The target is a dynein light chain from Paragonimus.

Target sequence: MVTVDIRHTEMEDEMKTAAVDAATHASENFTTEKEMAAYIKSQFDKKFKPVWHCVAGRDFGSYVTHHGGHIIYFYIDDRAFLLFKTG

Starting nanobody, numbered sequentially along the chain: QVQLVETGGGLVQTGGSLRLSCKASGRTSSILVMGWFRQAPGKERDFVAKIRSYSGPTTYADSVKGRFTISRDNASNMVYLLMNNLKPEDTAVYYCAALSIYRVTLPFTEESAYWGQGTQVTVSS

Folding the sequences together gives this model.
Amino acid sequence: MVTVDIRHTEMEDEMKTAAVDAATHASENFTTEKEMAAYIKSQFDKKFKPVWHCVAGRDFGSYVTHHGGHIIYFYIDDRAFLLFKTG
Amino acid sequence: QVQLVETGGGLVQTGGSLRLSCKASGRTSSILVMGWFRQAPGKERDFVAKIRSYSGPTTYADSVKGRFTISRDNASNMVYLLMNNLKPEDTAVYYCAALSIYRVTLPFTEESAYWGQGTQVTVSS
Repeated sequence: MVTVDIRHTEMEDEMKTAAVDAATHASENFTTEKEMAAYIKSQFDKKFKPVWHCVAGRDFGSYVTHHGGHIIYFYIDDRAFLLFKTG
Repeated sequence: QVQLVETGGGLVQTGGSLRLSCKASGRTSSILVMGWFRQAPGKERDFVAKIRSYSGPTTYADSVKGRFTISRDNASNMVYLLMNNLKPEDTAVYYCAALSIYRVTLPFTEESAYWGQGTQVTVSS
């Protein structure tokens, strides 16, 4: 059982769903947040054109400049993911 | 939001094959997981198979591994269950189910998923 909490996004459903799917997969297959973030960034660069950035962790704040419509901040259980595009 | 309609059920002989289809409509871009469940008379609804919409991993109940194949076509919003080597114990109403990103806070249950109306599969000897 997985709890998803989307805290902030400008994405449409297709990108939101892809982000949650990528992060769920990463959480199941990797043990470090660095590996999870790397996987998610790589998947988004491939699927939605570069350049994407991902931060995964617990209890962090963030403020970033991003390409319009290309940001999502969400939790899977107690782990936060920030995913955004620049360029 | 999401509406699901199953087709392809029917009567088939033991050892035969059948392909179930499930068409999703509405807010389909939010669907994270689709799956199949079945309910035999007098029994609880049992998991059969599931597939993620984007990453594509599949999961099967032990009782159907090697005989059933779940697949998807996201462009048409279709999920299929190809059922081979059917046995009388596969007789059940088969339900399509979908889990939206807006409902992943609960297990894949009646409360957390969208459900179709079901399609009857009857396997005769």

All structures and binding outcomes here are computed predictions, not measurements.

Step 1 makes the binder edits R27->K, S30->R and P107->W, which are predicted to impair binding. In CDR1, R27 forms a salt bridge with target D13, whereas K27 makes no steady contact and R30 takes the bridge over. W107 in CDR3 only grazes target M1, which proline packs against. Moving the bridge apparently does not offset these losses.

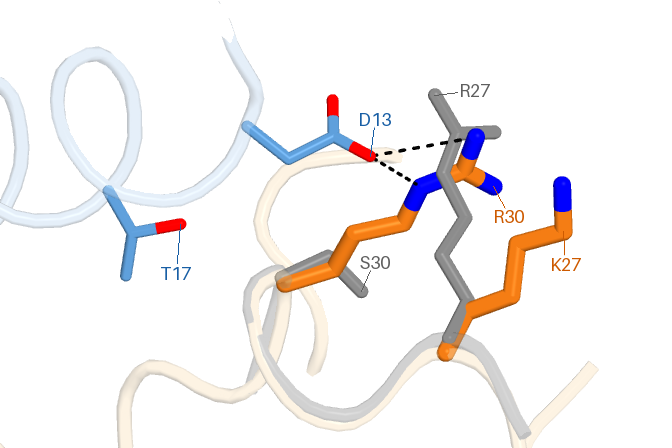
S30->R and R27->K near target D13 and T17, with old side chains gray, new ones orange and target residues blue. Here and below, any dashes link polar atoms that lie close in one sampled model; the text goes by what most predictions agree on, which may be fewer bonds.

Step 2 returns to the start with S29->L, P57->G and P107->R, and is predicted to improve binding. L29 keeps serine's contacts with target D13 and T17, while its longer, nonpolar side chain also reaches target E14. R107 still packs on target M1, and G57 makes no steady contact. Broader packing along the target helix may explain the gain. All three edits carry forward as the running best.

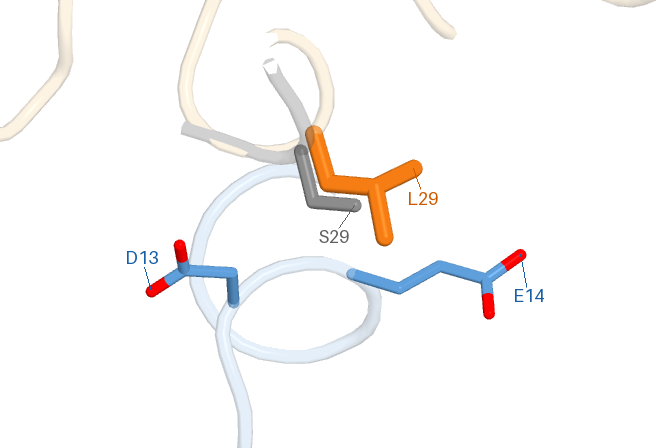
S29->L beside target D13 and E14.

Step 3, with L29->T, Y54->N and S55->Y, is predicted to impair binding. T29 trades packing on target D13 and E14 for a hydrogen bond to D13. In CDR2, the smaller N54 loses the ring's contact with target E14 and T17, and Y55 replaces serine's hydrogen bonds to target D21 with packing. The new contacts seem a poor exchange, and the running best stands.

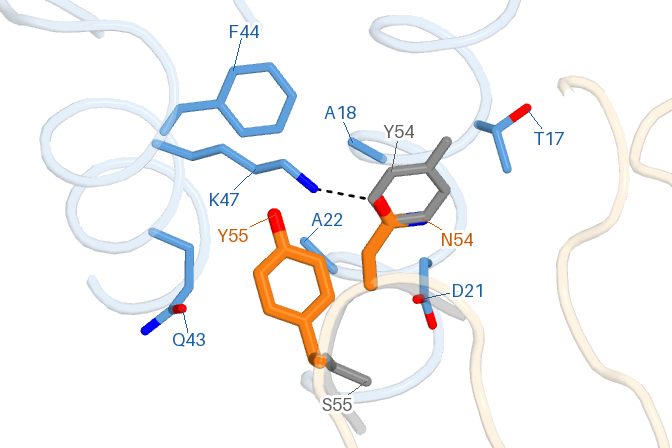
Y54->N and S55->Y among target T17, A18, D21 and K47.

Step 4 combines S30->D, S55->Y and L106->R. It is predicted to impair binding severely, and no reliable pose emerges. Plausibly, D30 brings a negative charge too near target D13, Y55 removes the small hydroxyl side chain serving target D21, and R106 puts a charge where leucine meets the nonpolar target V2 and V4.

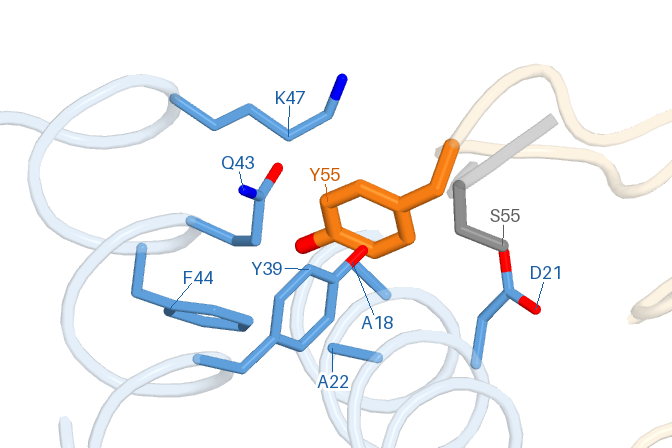
S55->Y near target D21, A22, Q43 and K47.

In step 5, I31->V, L32->S and Y54->I are predicted to impair binding greatly. L32 covers target T17, V20 and D21, a patch that the short, polar serine hardly reaches. I54 retains much of tyrosine's packing but loses target E14 and a backbone hydrogen bond to target K47. Position 31 stays peripheral, so the other two edits are the likelier causes.

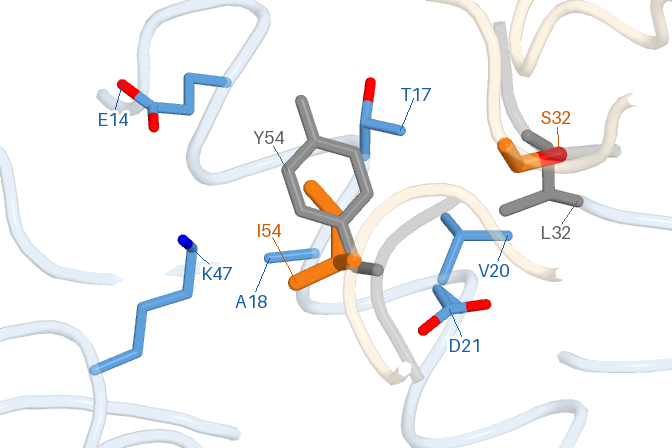
Y54->I and L32->S against target E14, T17, V20 and D21.

Step 6 tries S53->T, S55->T and T105->A, which are predicted to impair binding. T55 preserves the hydrogen bonds to target D21 and adds packing on D21 and H25, while T53 just brushes D21. The visible loss is in CDR3, where A105 no longer reaches target T3, though the contacts do not clearly explain the result.

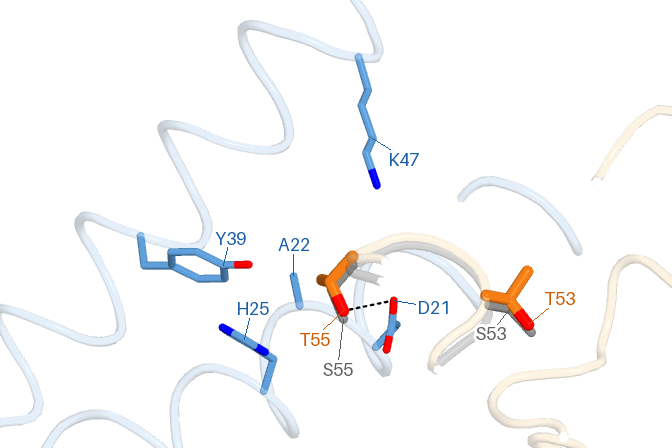
S55->T and S53->T near target D21 and H25.

Step 7 introduces R27->Q, L29->F and Y102->K, and is predicted to impair binding sharply. Neutral Q27 loses the salt bridge to target D13, and F29 packs on target E14 but not D13. K102 supplies a new bridge to D13 at the expense of tyrosine's hydrogen bonds and packing with target D13 and K16. Binder 106 also loses its hold on target V2. As in step 1, a substitute bridge appears insufficient.

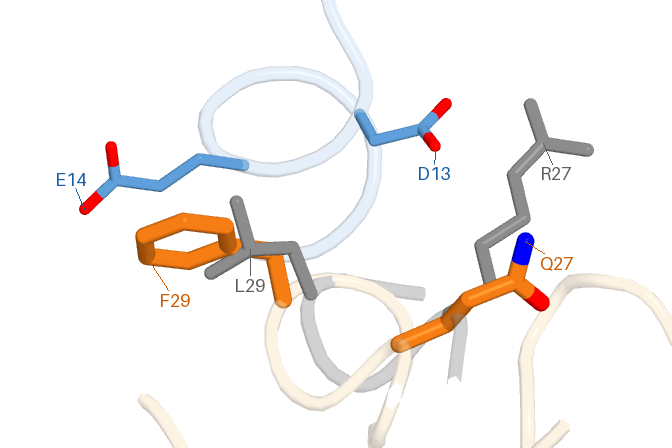
L29->F and R27->Q beside target D13 and E14.

The edits of step 8, L32->I, V104->I and L106->V, are predicted to impair binding. I32 touches the same target residues as leucine, and position 104 remains marginal. The shorter V106, however, only skims target V2 and V4 and loses the backbone hydrogen bond to V2, probably loosening CDR3 from the target's N-terminal segment.

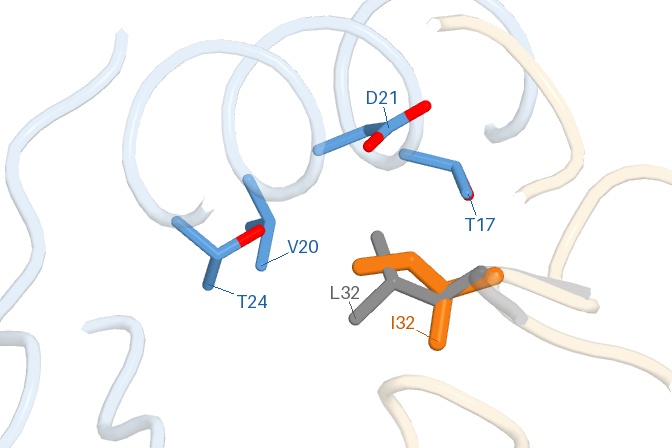
L32->I over target T17, V20, D21 and T24.

Step 9 makes V104->L, L106->I and E110->P, and is predicted to improve binding. L104 gains a backbone-to-backbone hydrogen bond with target V4. I106 keeps the corresponding bond with target V2 and now packs on V2 and T24, while binder T105 also bonds to V2's backbone. P110 makes no steady contact. CDR3 seems to pair more fully with the target, like an added beta strand. All three edits join the running best.

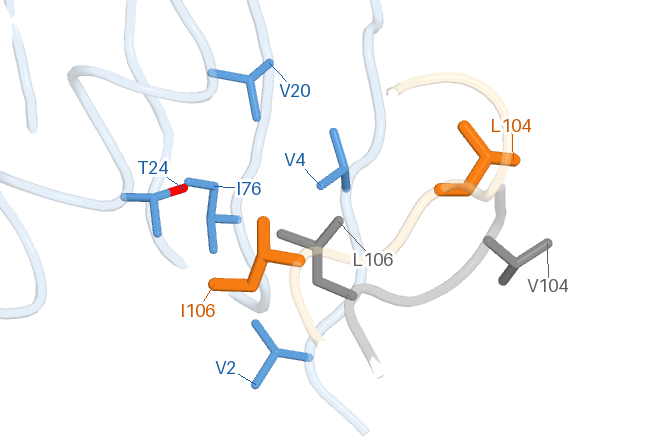
L106->I and V104->L near target V2, V4, V20 and T24.

Step 10 tests L32->Y, R52->L and L104->A. Together they are predicted to impair binding heavily, leaving no trustworthy pose. Tyrosine may be too bulky for leucine's place over target V20. L52 cannot replace arginine's salt bridges to target D21 and E28, and alanine may support the pairing with target V4 less well. Their shares cannot be separated.

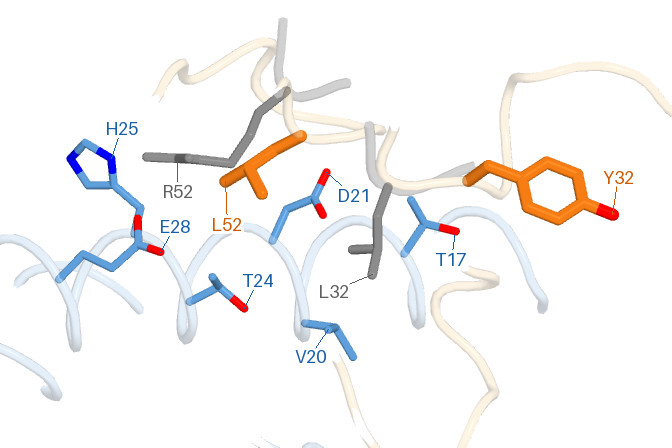
R52->L and L32->Y near target V20, D21, T24 and E28.

With L29->S, V33->I and P110->E, step 11 is predicted to impair binding greatly. S29 keeps the backbone hydrogen bond to target T17 but gives up packing on target D13 and E14, and binder R27 and L32 lose some packing too. Positions 33 and 110 make no steady contact before or after, so any effect of theirs is presumably indirect.

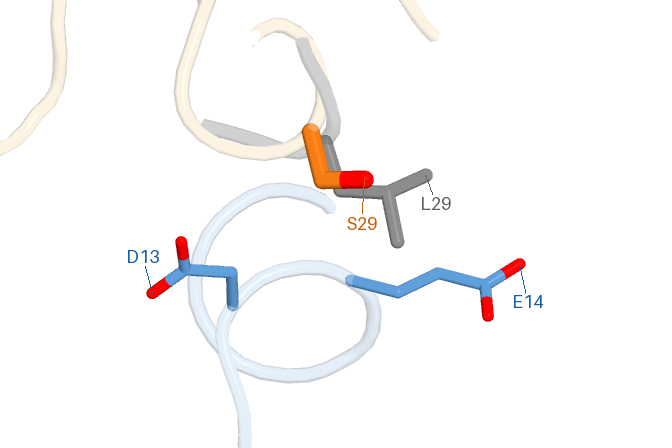
L29->S beside target D13 and E14.

Step 12 restores three starting residues through L29->S, L104->V and I106->L, and is predicted to impair binding markedly. S29 falls short of target E14, V104 loses the backbone bond to target V4, and L106 packs on V4 in place of target T24. This supports the value of the earlier changes as a group.

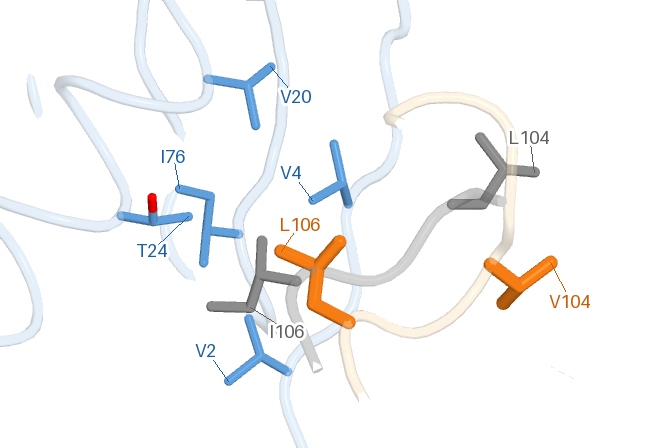
I106->L and L104->V near target V2, V4 and T24.

Step 13 brings in L29->Y, Y54->W and S55->Y, which are predicted to impair binding strongly. Y29 matches leucine's contacts, W54 reaches target F48 instead of K47, and Y55 spreads across target A18, A22, Q43 and K47, though serine's side-chain bond to target D21 disappears. That loss or crowding could be responsible. Touching more of the target does not guarantee a better fit.

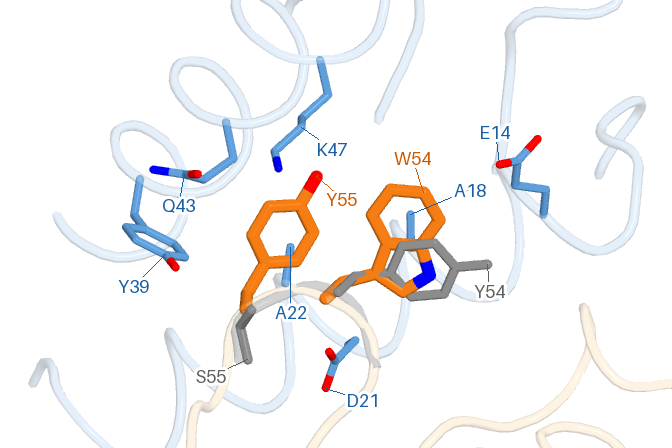
Y54->W and S55->Y among target E14, A18, D21, Q43 and K47.

In step 14, R27->K, L32->N and L104->A are predicted to impair binding severely, with no dependable pose. Lysine already failed to hold target D13 in step 1, and asparagine puts a polar amide where leucine covers target V20. Alanine also removes most of the side chain at the position pairing with target V4. Any of these could contribute.

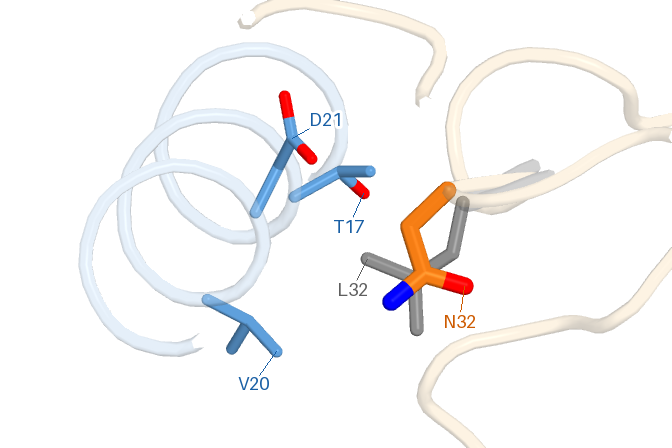
L32->N over target T17, V20 and D21.

Step 15, comprising L29->H, Y54->W and L104->M, is predicted to impair binding. H29 loses target E14, and W54 shifts from target E14 and T17 toward A22 and Q43, dropping its backbone bond to target D21. M104 preserves the pairing with target V4, which points toward the CDR1 and CDR2 edits as the cause.

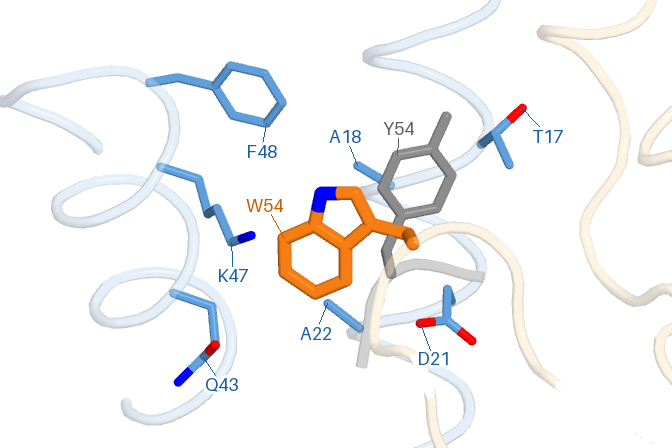
Y54->W near target T17, A18, D21, A22 and Q43.

Step 16 applies L29->Y, Y102->K and I106->S. These are predicted to impair binding greatly, and no credible pose is found. Y29 kept leucine's contacts in step 13, so suspicion falls more on losing Y102's hydrogen bonds to target D13 and K16, and on placing a small, polar serine where isoleucine packs against target V2 and T24.

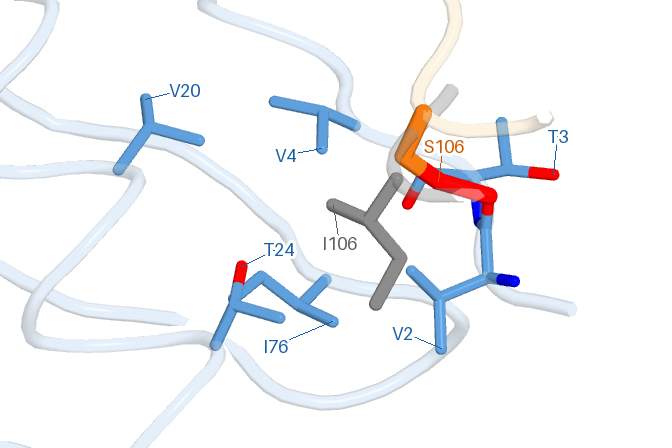
I106->S near target V2, V4, V20 and T24.

Step 17 combines L29->H, L32->Q and Y54->S, and is predicted to impair binding drastically, again without a reliable pose. The original side chains together cover the target helix from D13 to D21. Replacing them with more polar or smaller ones probably strips away much of that packing.

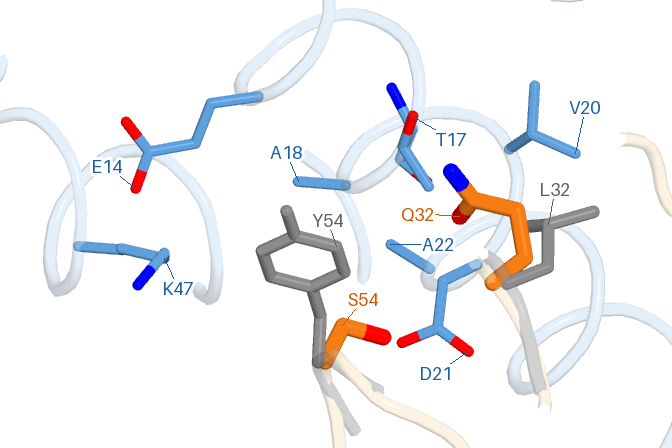
Y54->S and L32->Q, laid onto the earlier design's pose, near target E14, T17, V20 and D21.

In step 18, R27->T, S55->F and L104->F are predicted to impair binding. T27 loses the salt bridge to target D13. F55 packs widely, reaching target Q43, F44 and K47, but has no hydroxyl to offer target D21. F104 keeps the backbone bond to target V4, although binder I101 loses target I6. The extra aromatic surface apparently cannot repay these losses.

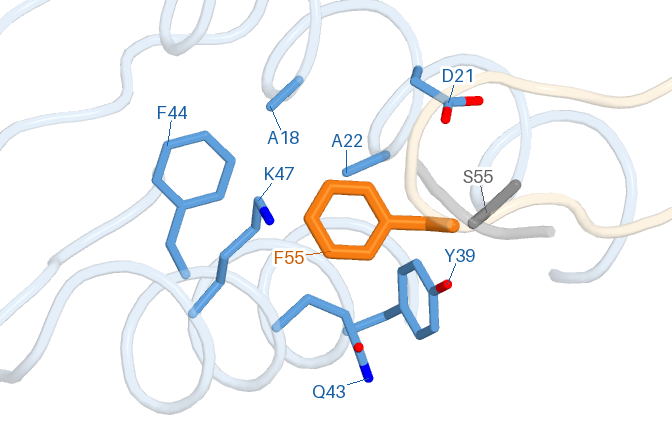
S55->F among target D21, A22, Q43, F44 and K47.

Step 19 makes V33->I, R52->Y and F108->L, and is predicted to improve binding. Y52 gives up arginine's salt bridges but packs on target D21 and T24 and hydrogen bonds to target E28. Where F108 made no steady contact, L108 packs on target V2 and V4 and pairs with V2's backbone. CDR3 slides along the target, so binder L104 now pairs with target I6 and binder I106 with target V4. Binder I101 loses some packing, and I33 makes no steady contact. The longer pairing and the tyrosine are both plausible sources of the gain, and all three edits are kept.

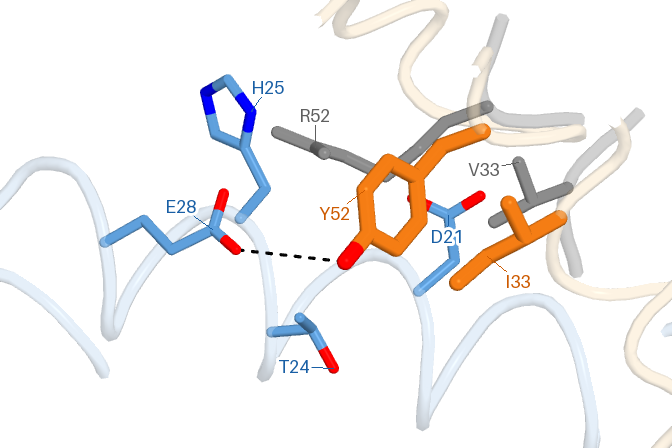
R52->Y and V33->I, shown with target D21, T24, H25 and E28.

This design is the overall best. Its modelled interface is confident, and it is predicted to bind far better than the start.

Final sequence: QVQLVETGGGLVQTGGSLRLSCKASGRTLSILIMGWFRQAPGKERDFVAKIYSYSGGTTYADSVKGRFTISRDNASNMVYLLMNNLKPEDTAVYYCAALSIYRLTIRLTPESAYWGQGTQVTVSS

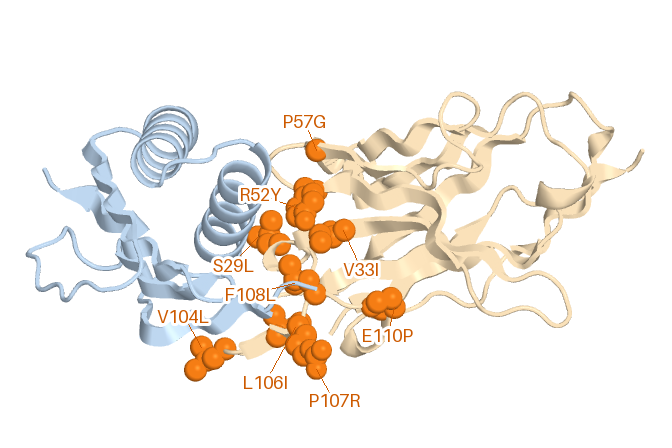
The whole final complex, with the target pale blue, the binder pale orange and side chains that differ from the start as orange spheres.

The predictions favor a binder that holds two parts of this target, although edits always came in groups and individual preferences remain inferences. Along the target helix from D13 to E28, they favor binder R27 for a salt bridge to D13, leucines at binder 29 and 32 for packing on E14, T17 and V20, and binder Y54 lying across the helix. Target D21 suits the small hydroxyl side chain of binder S55, while binder Y52 offers both packing on target T24 and a hydrogen bond to target E28. Along the target's N-terminal segment, they favor alternating aliphatic residues, binder L104, I106 and L108, whose backbones pair with target I6, V4 and V2.

The predictions disfavor sets of edits that replace binder R27, put polar residues at 32, aromatic rings at 55 or lysine at 102, shorten 104, or make 106 small or charged. Well-fitted packing and extended backbone pairing appear to matter more here than added bulk or relocated salt bridges.